User: What stands out at this site is a tyrosine on a loop of the target, with a hydrophobic residue on either side of it and lysines close by. The target is small ribosomal subunit protein bS6 from an Omnitrophica bacterium, and the binder is a 92-residue minibinder.
Target sequence: MKKYEGMFIIKADLAKEGLEKTATQVQDIIKKQDGSLDNIKEWGKQKLAYPIKKHKEGVYYLIDFHIDTTAIAKIRRSFSLNESILRVLITEQA
Starting binder: EEFEEFLDEFEFEEEEGNPDWNAANLLAVAADMFEWVEEGRGDLDVLRRLRRFADRVYRRAVTDESLTPSQKRAIKRARDRVEEYRREAASQ

Co-folded model of the target and the binder:
């Protein structure tokens, strides 16, 4: 198990319930691979430096978690299938 | 996504820096670098341009006080990943 930070950019035009559902889906994907959630921070809505999938704004969501390194590829694939997630950056932490 | 068009615009607007180069946008761009290299781009010219862009993003990140050390490391890792792909492509 290693420590990671996941940055997620979520579509900003979702209703509050859609944002919460997407955040829950991210957490569930990590837990399904036996990951443990350490910290969750909402950076909020931000203007993007350039449009992503025609969206000019995104909601930033940061999660610190522990998971087996072999599960990273699986969760990245699961995140990429979610149409509400514009971008994902997963980085290993010291 | 059409990242080459973005690189063209970035290179022309470098003087102003892009008005939204805040911590969130530096991290979004780092995520794009992972996406671009993960798609298996084999074009050495594109990878060289991406590497130069990645170096500039990292330079801005190093001095950005709104980024955490962990976030700066993430941007550095994205740049290092681009360089790994560039070296692999060059060794073909």
């Amino acid at each position: 198990m290693k420590k990671y930070e996941g940055m997620f950019i979520i579509k900003a035009d979702l209703a509050k319930e859609g944002l919460e559902k997407t955040a829950t889906q991210v957490q569930d994907i990590i837990k399904k691979q036996d990951g443990s959630l350490d910290n969750i921070k909402e950076w909020g809505k931000q203007k993007l430096a350039y449009p992503i999938k025609k969206h000019k704004e995104g909601v930033y969501y940061l999660i610190d978690f522990h998971i087996d390194t072999t599960a990273i590829a699986k969760i990245r694939r699961s995140f990429s299938l979610n149409e509400s997630i514009l971008r994902v950056l997963i980085t290993e932490q010291a | 996504e059409e990242f080459e068009e973005f690189l063209d615009e970035f290179e022309f607007e470098e003087e102003e820096g892009n008005p939204d180069w805040n911590a969130a946008n530096l991290l979004a761009v780092a995520a794009d670098m992972f996406e671009w290299v993960e798609e298996g781009r084999g074009d050495l010219d594109v990878l060289r341009r991406l590497r130069r862009f990645a170096d500039r993003v990292y330079r801005r990140a190093v001095t950005d006080e709104s980024l955490t050390p962990s976030q700066k490391r993430a941007i550095k890792r994205a740049r290092d990943r681009v360089e790994e792909y560039r070296r692999e492509a060059a060794s073909q």
The tyrosine is Y50, in the loop stretch L48-A49-Y50-P51-I52. What surrounds it, and how will changes be judged?

Advisor: Beside that loop lie target strands carrying M7, I9, W43, Y60 and L89, with charged R87 and E92 among them. The site therefore mixes greasy surface, charge and exposed backbone. Both the structures and the verdicts are computed, not measured: each change is judged by how well a structure prediction model rates the resulting interface. Whether any of these designs really binds is unknown. "The parent" means the best design so far.

User: Start with helix 2 of the binder. I need something at least as good as the parent. Does the A28Q variant clear that bar?

Advisor: Yes, and it is predicted to surpass it by a wide margin, so A28Q becomes the parent. The starting design has no dependable modelled pose, so there are no old contacts to compare. In the new model, the binder's Q28 lies against target I9, L48, A49, Y50 and I52, and its side chain hydrogen-bonds to the backbone of A49 and Y50. A likely reason is that glutamine is long and polar enough to make those bonds, which alanine's methyl cannot.

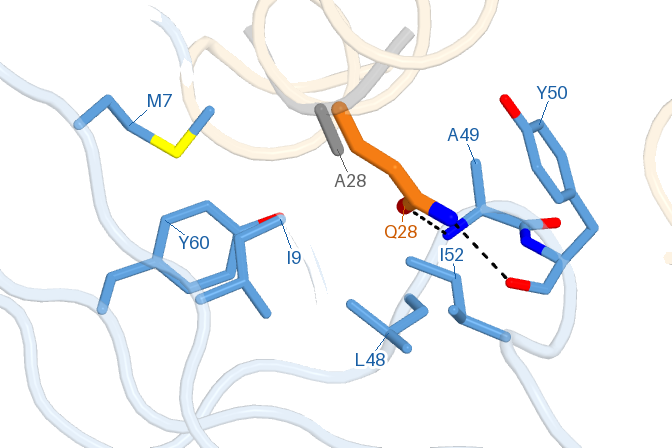
Close-up of A28Q, with the old side chain gray, the new one orange and target residues M7, I9, L48, A49, Y50, I52 and Y60 blue. Dashes in these pictures mark polar contacts in a single prediction; some don't hold up in repeat predictions, and the text doesn't count them.

User: N25 is one turn earlier on the same helix. How does the N25V variant compare with the parent in its affinity for the target?

Advisor: It is predicted to fall short of the parent, which stays as it was. In the parent, the side chain of N25 hydrogen-bonds to the backbone of target K47 and touches A49. V25 keeps only the A49 contact, probably because valine has no polar group to offer K47. The pose also shifts, and the binder's A74 loses its contact with target L89.

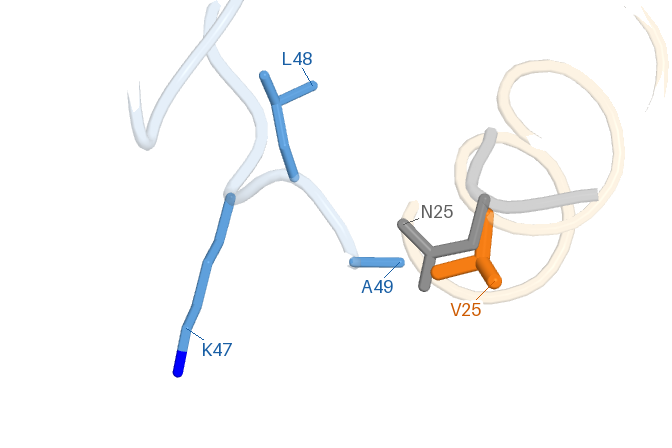
Close-up of N25V, with target residues K47, L48 and A49.

User: Next, a pair: L27V on helix 2 and A74N on helix 4. Tell me if L27V with A74N compromises binding.

Advisor: Yes, predicted binding is severely compromised, and the parent stands. In the parent, L27 sits against target M7 and W43, while A74 touches L89 and T91. The variant has no reliable pose, so its new contacts can't be read. Valine fills less space than leucine, and asparagine puts a polar group near L89; either could hurt, and the pair doesn't show which does.

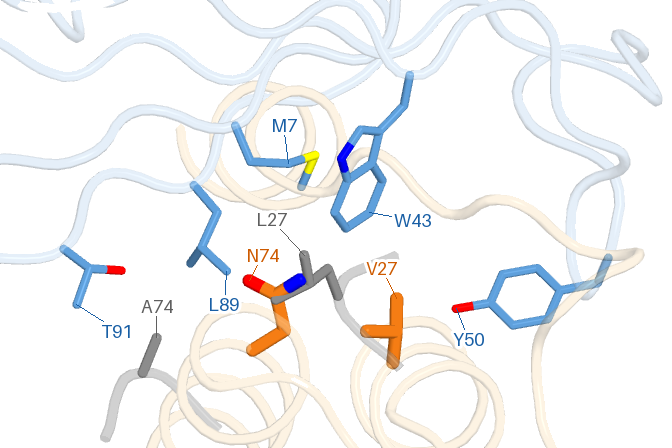
Close-up of L27V and A74N, laid onto the earlier design's pose, with target residues M7, W43, Y50, L89 and T91.

User: D32 is further along helix 2, and T68 is in a loop. Could D32N with T68V weaken the interaction with the target?

Advisor: Unlikely; it is predicted to stay similar, and the parent is kept. D32 forms a salt bridge with target R87 and a hydrogen bond to Y50. N32 gives up the charge but hydrogen-bonds to both residues, which may compensate. T68 only grazes target E5, and V68 has no lasting contact. Small contacts elsewhere are traded, with W36 gaining Y50 and F3 losing it.

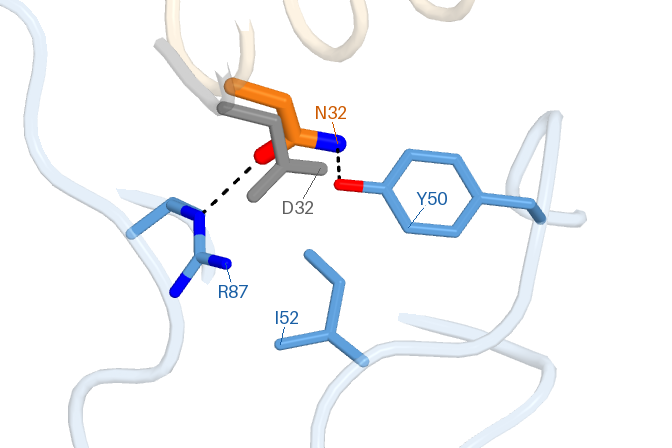
Close-up of D32N, with target residues Y50, I52 and R87.

User: A23 is near the start of helix 2. I need a binder at least as good as the parent. Does the A23P variant clear that bar?

Advisor: Yes, it is predicted to match it, without replacing it as the parent. A23 rests against target W43, and P23 does the same. Proline often disrupts the middle of a helix but is usually tolerated near its start, which may be why little changes here.

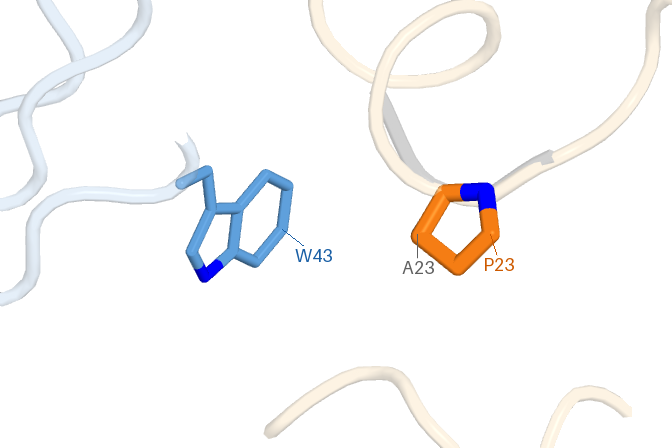
Close-up of A23P, with target residue W43.

User: Back to position 28, now with an aromatic. How does the Q28F variant compare with the parent in affinity?

Advisor: It is predicted to fall far short, and the parent is unchanged. Q28 touches I9, L48, A49, Y50 and I52 on the target and hydrogen-bonds to the backbone of A49 and Y50. With F28 the model finds no trustworthy pose. Phenylalanine suits greasy neighbors but cannot replace those hydrogen bonds, which probably counts against it.

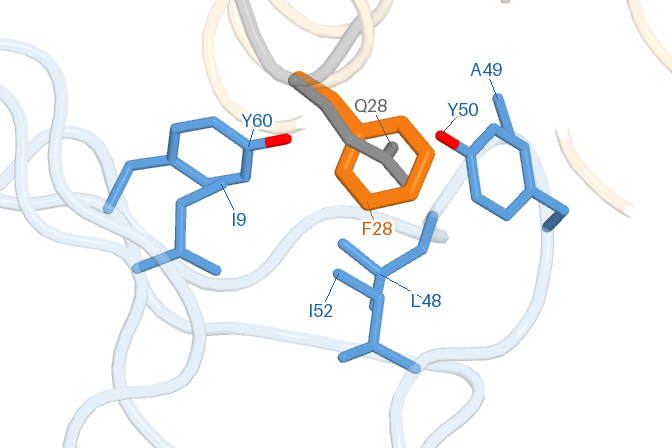
Close-up of Q28F, with target residues I9, L48, A49, Y50, I52 and Y60.

User: Tell me if Q28A together with A61G, on helix 3, compromises binding.

Advisor: Yes, predicted binding is badly compromised, so the parent remains. A28 gives up both the reach and the hydrogen bonds of Q28, and the pose is no longer dependable. A61 has no lasting target contact in the parent. The loss at position 28 is the likelier cause, since A28Q alone brought a large predicted gain, but this pair doesn't separate the two changes.

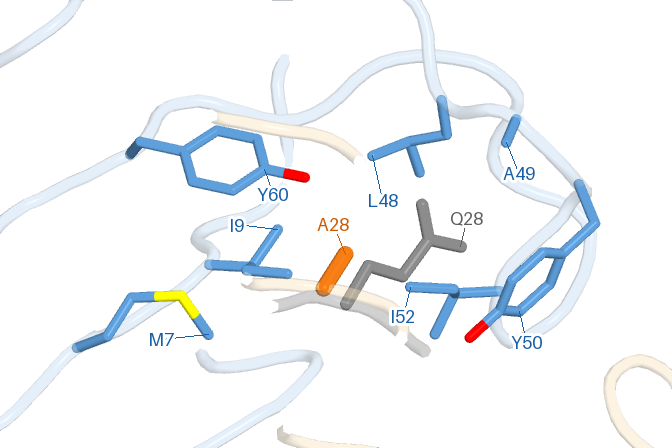
Close-up of Q28A, with target residues M7, I9, L48, A49, Y50, I52 and Y60.

User: Could N25Q, combined with S70T on helix 4, weaken the interaction?

Advisor: Unlikely; it is predicted to strengthen it greatly, and both changes carry forward into a new parent. Q25 keeps the side-chain hydrogen bond to the backbone of target K47 and touches L48 as well as A49. T70 contacts target T91, where S70 had touched Q93. Glutamine's extra length, with its polar end kept, may help, but the gain belongs to the pair.

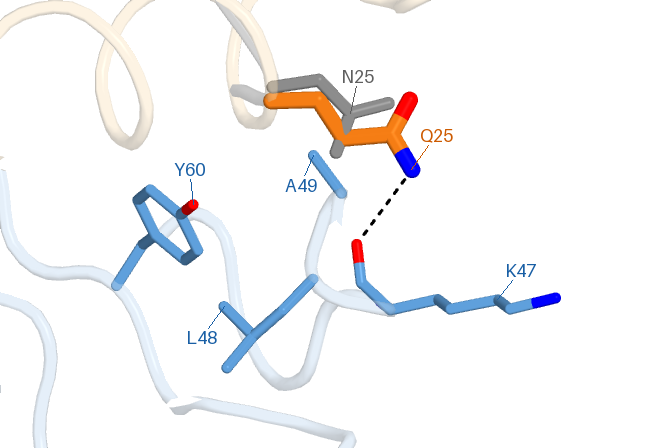
Close-up of N25Q, with target residues K47, L48, A49 and Y60.

User: Now both glutamines become greasy. Does the Q25I and Q28L variant clear the parent's bar?

Advisor: No, it is predicted to fall far short, and the parent holds. Q25 bonds to the backbone of target K47, and Q28 to that of A49 and Y50. Isoleucine and leucine can make none of these hydrogen bonds, a probable reason that the modelled pose is no longer reliable. The two changes can't be weighed separately.

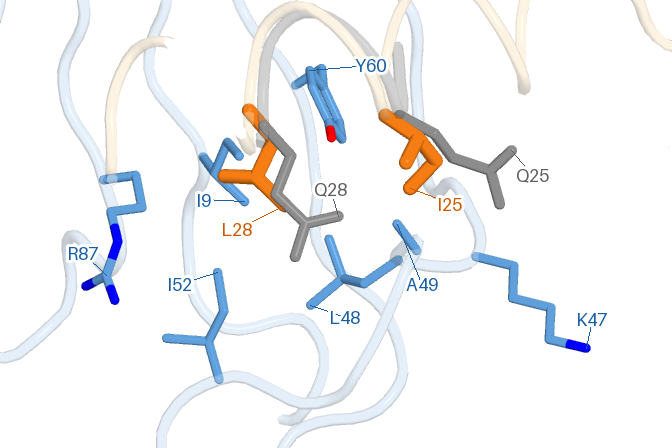
Close-up of Q25I and Q28L, laid onto the earlier design's pose, with target residues I9, K47, L48, A49, I52, Y60 and R87.

User: A24 and L27 are on helix 2 too. How does the A24M and L27F variant compare with the parent?

Advisor: It is predicted to fall far short, so the parent is kept. M24 keeps everything A24 had: contact with target W43, Q46 and Y60, and a hydrogen bond from its own backbone to Y60. F27 stays on M7 but exchanges W43 for L89. Phenylalanine's bulk may suit the space around L27 poorly, though M24 could share the blame.

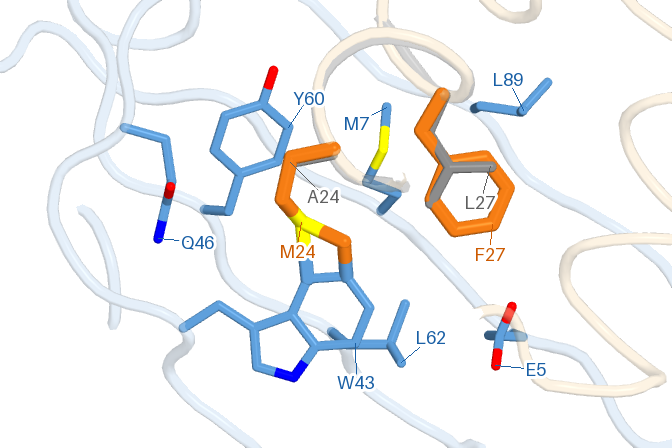
Close-up of A24M and L27F, with target residues E5, M7, W43, Q46, Y60, L62 and L89.

User: Tell me if E2A on helix 1, with R77W on helix 4, compromises binding.

Advisor: No, predicted binding is intact, about equal to the parent, which is retained. E2 only skims target P51, K53 and K54, and A2 has no lasting contact. R77 also lacks one, whereas W77 rests on T91. Swapping one marginal contact for another would plausibly change little.

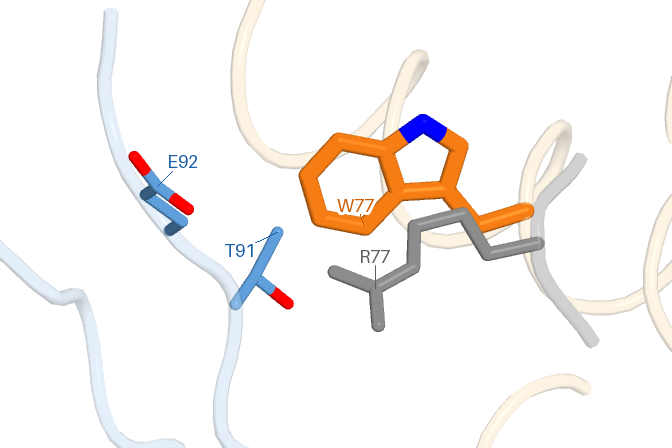
Close-up of R77W, with target residues T91 and E92.

User: Could L27E with A31R, both on helix 2, weaken the interaction?

Advisor: Yes, it is predicted to weaken it severely, and the parent stays. L27 sits against target M7 and W43, and A31 against R87. The new pose can't be trusted. Glutamate would place charge among hydrophobic residues, and arginine would bring positive charge towards positive R87. Both are plausible faults, and the pair can't rank them.

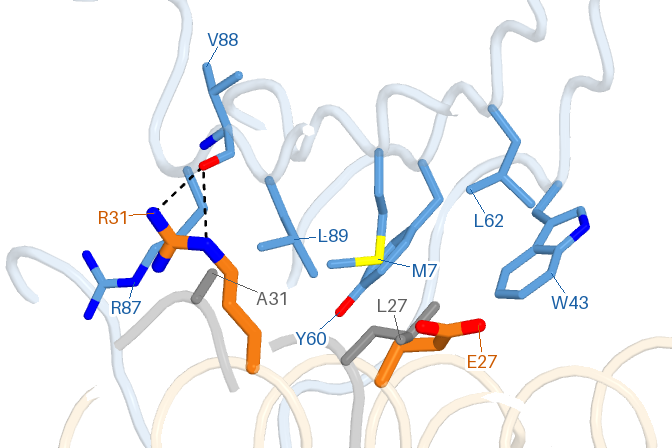
Close-up of L27E and A31R, with target residues M7, W43, Y60, L62, R87, V88 and L89.

User: Does F6Y on helix 1, with A24L on helix 2, give a binder at least as good as the parent?

Advisor: No, it is predicted to fall short, leaving the parent in place. Locally little is lost: Y6 keeps F6's contact with target Y50 and adds P51, and L24 keeps all of A24's contacts. However, the unchanged Q25 loses its hydrogen bond to the backbone of K47 and its contact with L48. That may explain the drop, but not which change causes it.

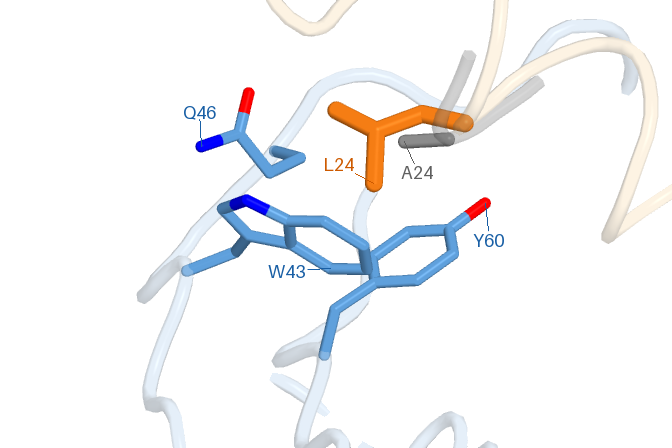
Close-up of A24L, with target residues W43, Q46 and Y60.

User: How does the A31L and T70S variant compare with the parent in affinity?

Advisor: It is predicted to fall short, and the parent is unchanged. L31 moves from target R87 to L89, while S70 loses T91 and just brushes E5 and Q93. Elsewhere Q28 loses I9, V29 loses Y50 and F34 loses L89. These scattered losses probably outweigh new touches on Y50 from E2 and F3, but the two changes aren't separated.

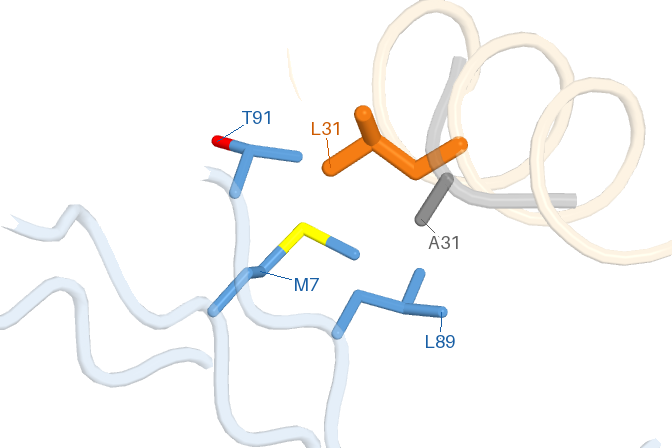
Close-up of A31L, with the old binder laid onto the new pose and target residues M7, L89 and T91.

User: Tell me if E5T on helix 1, with D32S on helix 2, compromises binding.

Advisor: It doesn't; it is predicted to strengthen it plainly, and both changes carry forward into a new parent. S32 loses D32's salt bridge with target R87 but hydrogen-bonds to both Y50 and R87. The binder's position 5 has no lasting contact before or after. E2 now reaches Y50 and I52 and bonds to the backbone of K54, while V29 and W36 let go of Y50. A small polar residue seems sufficient at position 32, though the gain belongs to the pair.

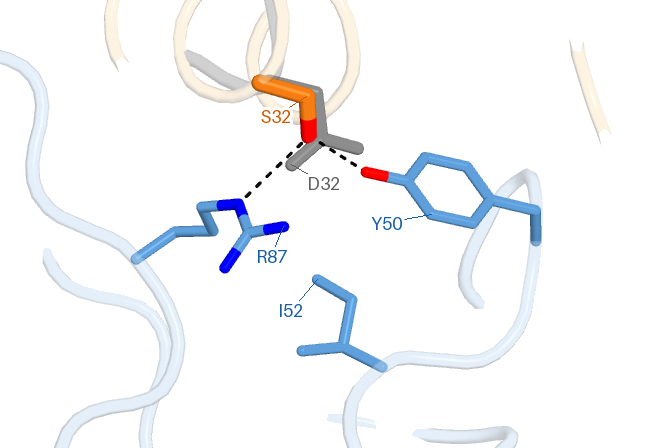
Close-up of D32S, with target residues Y50, I52 and R87.

User: Could Y58L on helix 3, with K76Q on helix 4, weaken the interaction?

Advisor: Unlikely; it is predicted to stay similar, and the parent is kept. None of the four side chains, old or new, has a lasting target contact, which fits the small effect.

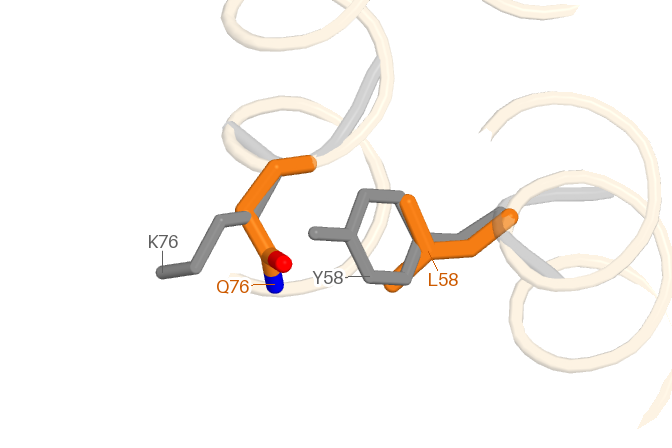
Close-up of Y58L and K76Q, with no target residue near enough to be drawn.

User: Position 27 again, by itself this time. Does the L27Y variant clear the parent's bar?

Advisor: No, it is predicted to fall far short, and the parent stands. The contacts don't explain this. Y27 keeps M7 and W43 on the target, adds E5, L62 and L89, and hydrogen-bonds to E5. One visible cost is that the binder's Q71 loses its own hydrogen bond to E5, but that hardly accounts for so large a drop.

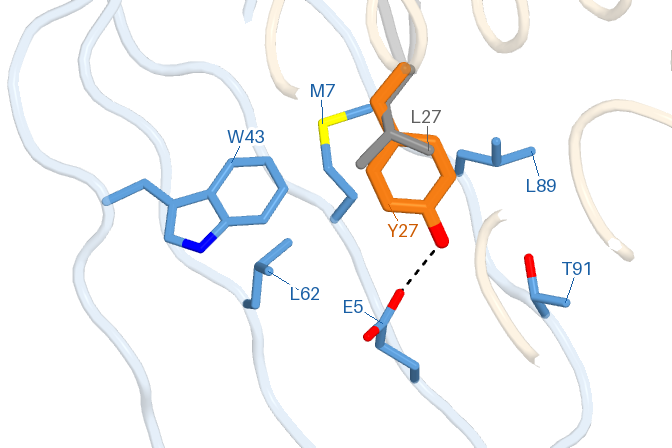
Close-up of L27Y, with target residues E5, M7, W43, L62, L89 and T91.

User: Which design is best overall, then, and what does this target want from a binder?

Advisor: The best is the parent carrying A28Q, N25Q, S70T, E5T and D32S, predicted to be far better than the starting design.
Final binder: EEFETFLDEFEFEEEEGNPDWNAAQLLQVAASMFEWVEEGRGDLDVLRRLRRFADRVYRRAVTDESLTPTQKRAIKRARDRVEEYRREAASQ

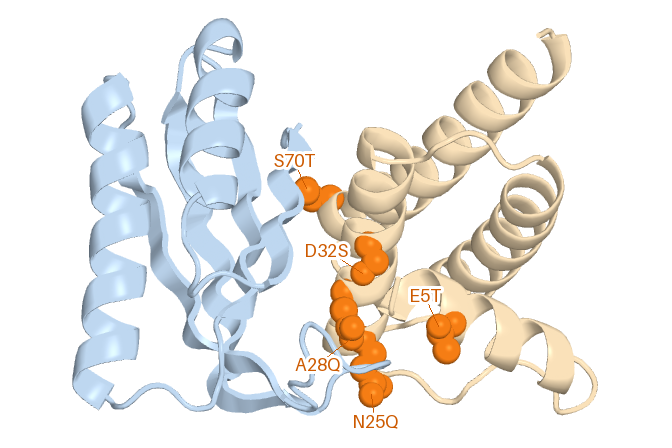
The whole final complex, target pale blue and binder pale orange, with side chains that differ from the start as orange spheres.

The predictions favor a binder whose helix 2 carries the interface. Position 28 wants glutamine, which bonds to the exposed backbone of target A49 and Y50; phenylalanine fails there alone, and alanine and leucine fail in pairs. Position 25 wants a polar side chain that reaches the backbone of K47. Valine alone is worse there, and glutamine looks better than asparagine, though it arrived with S70T.

Position 27 wants leucine against M7 and W43. Tyrosine fails alone, and valine, phenylalanine and glutamate fail in company, so neither extra bulk nor extra contacts are a safe bet. Position 32 wants a small polar residue near Y50 and R87, and its negative charge seems dispensable. Positions 24 and 31 are best left as alanine for now, since larger residues there appear only in losing pairs. Position 23 tolerates proline.

Avoid swapping the glutamines that face the loop's backbone for greasy residues, and avoid putting charge against M7 and W43. Changes away from the interface, such as Y58L with K76Q, are expected to matter little. Other modelled contacts, including F34 on L89 and the salt bridge between the binder's E35 and target R87, were never varied, so their importance remains open.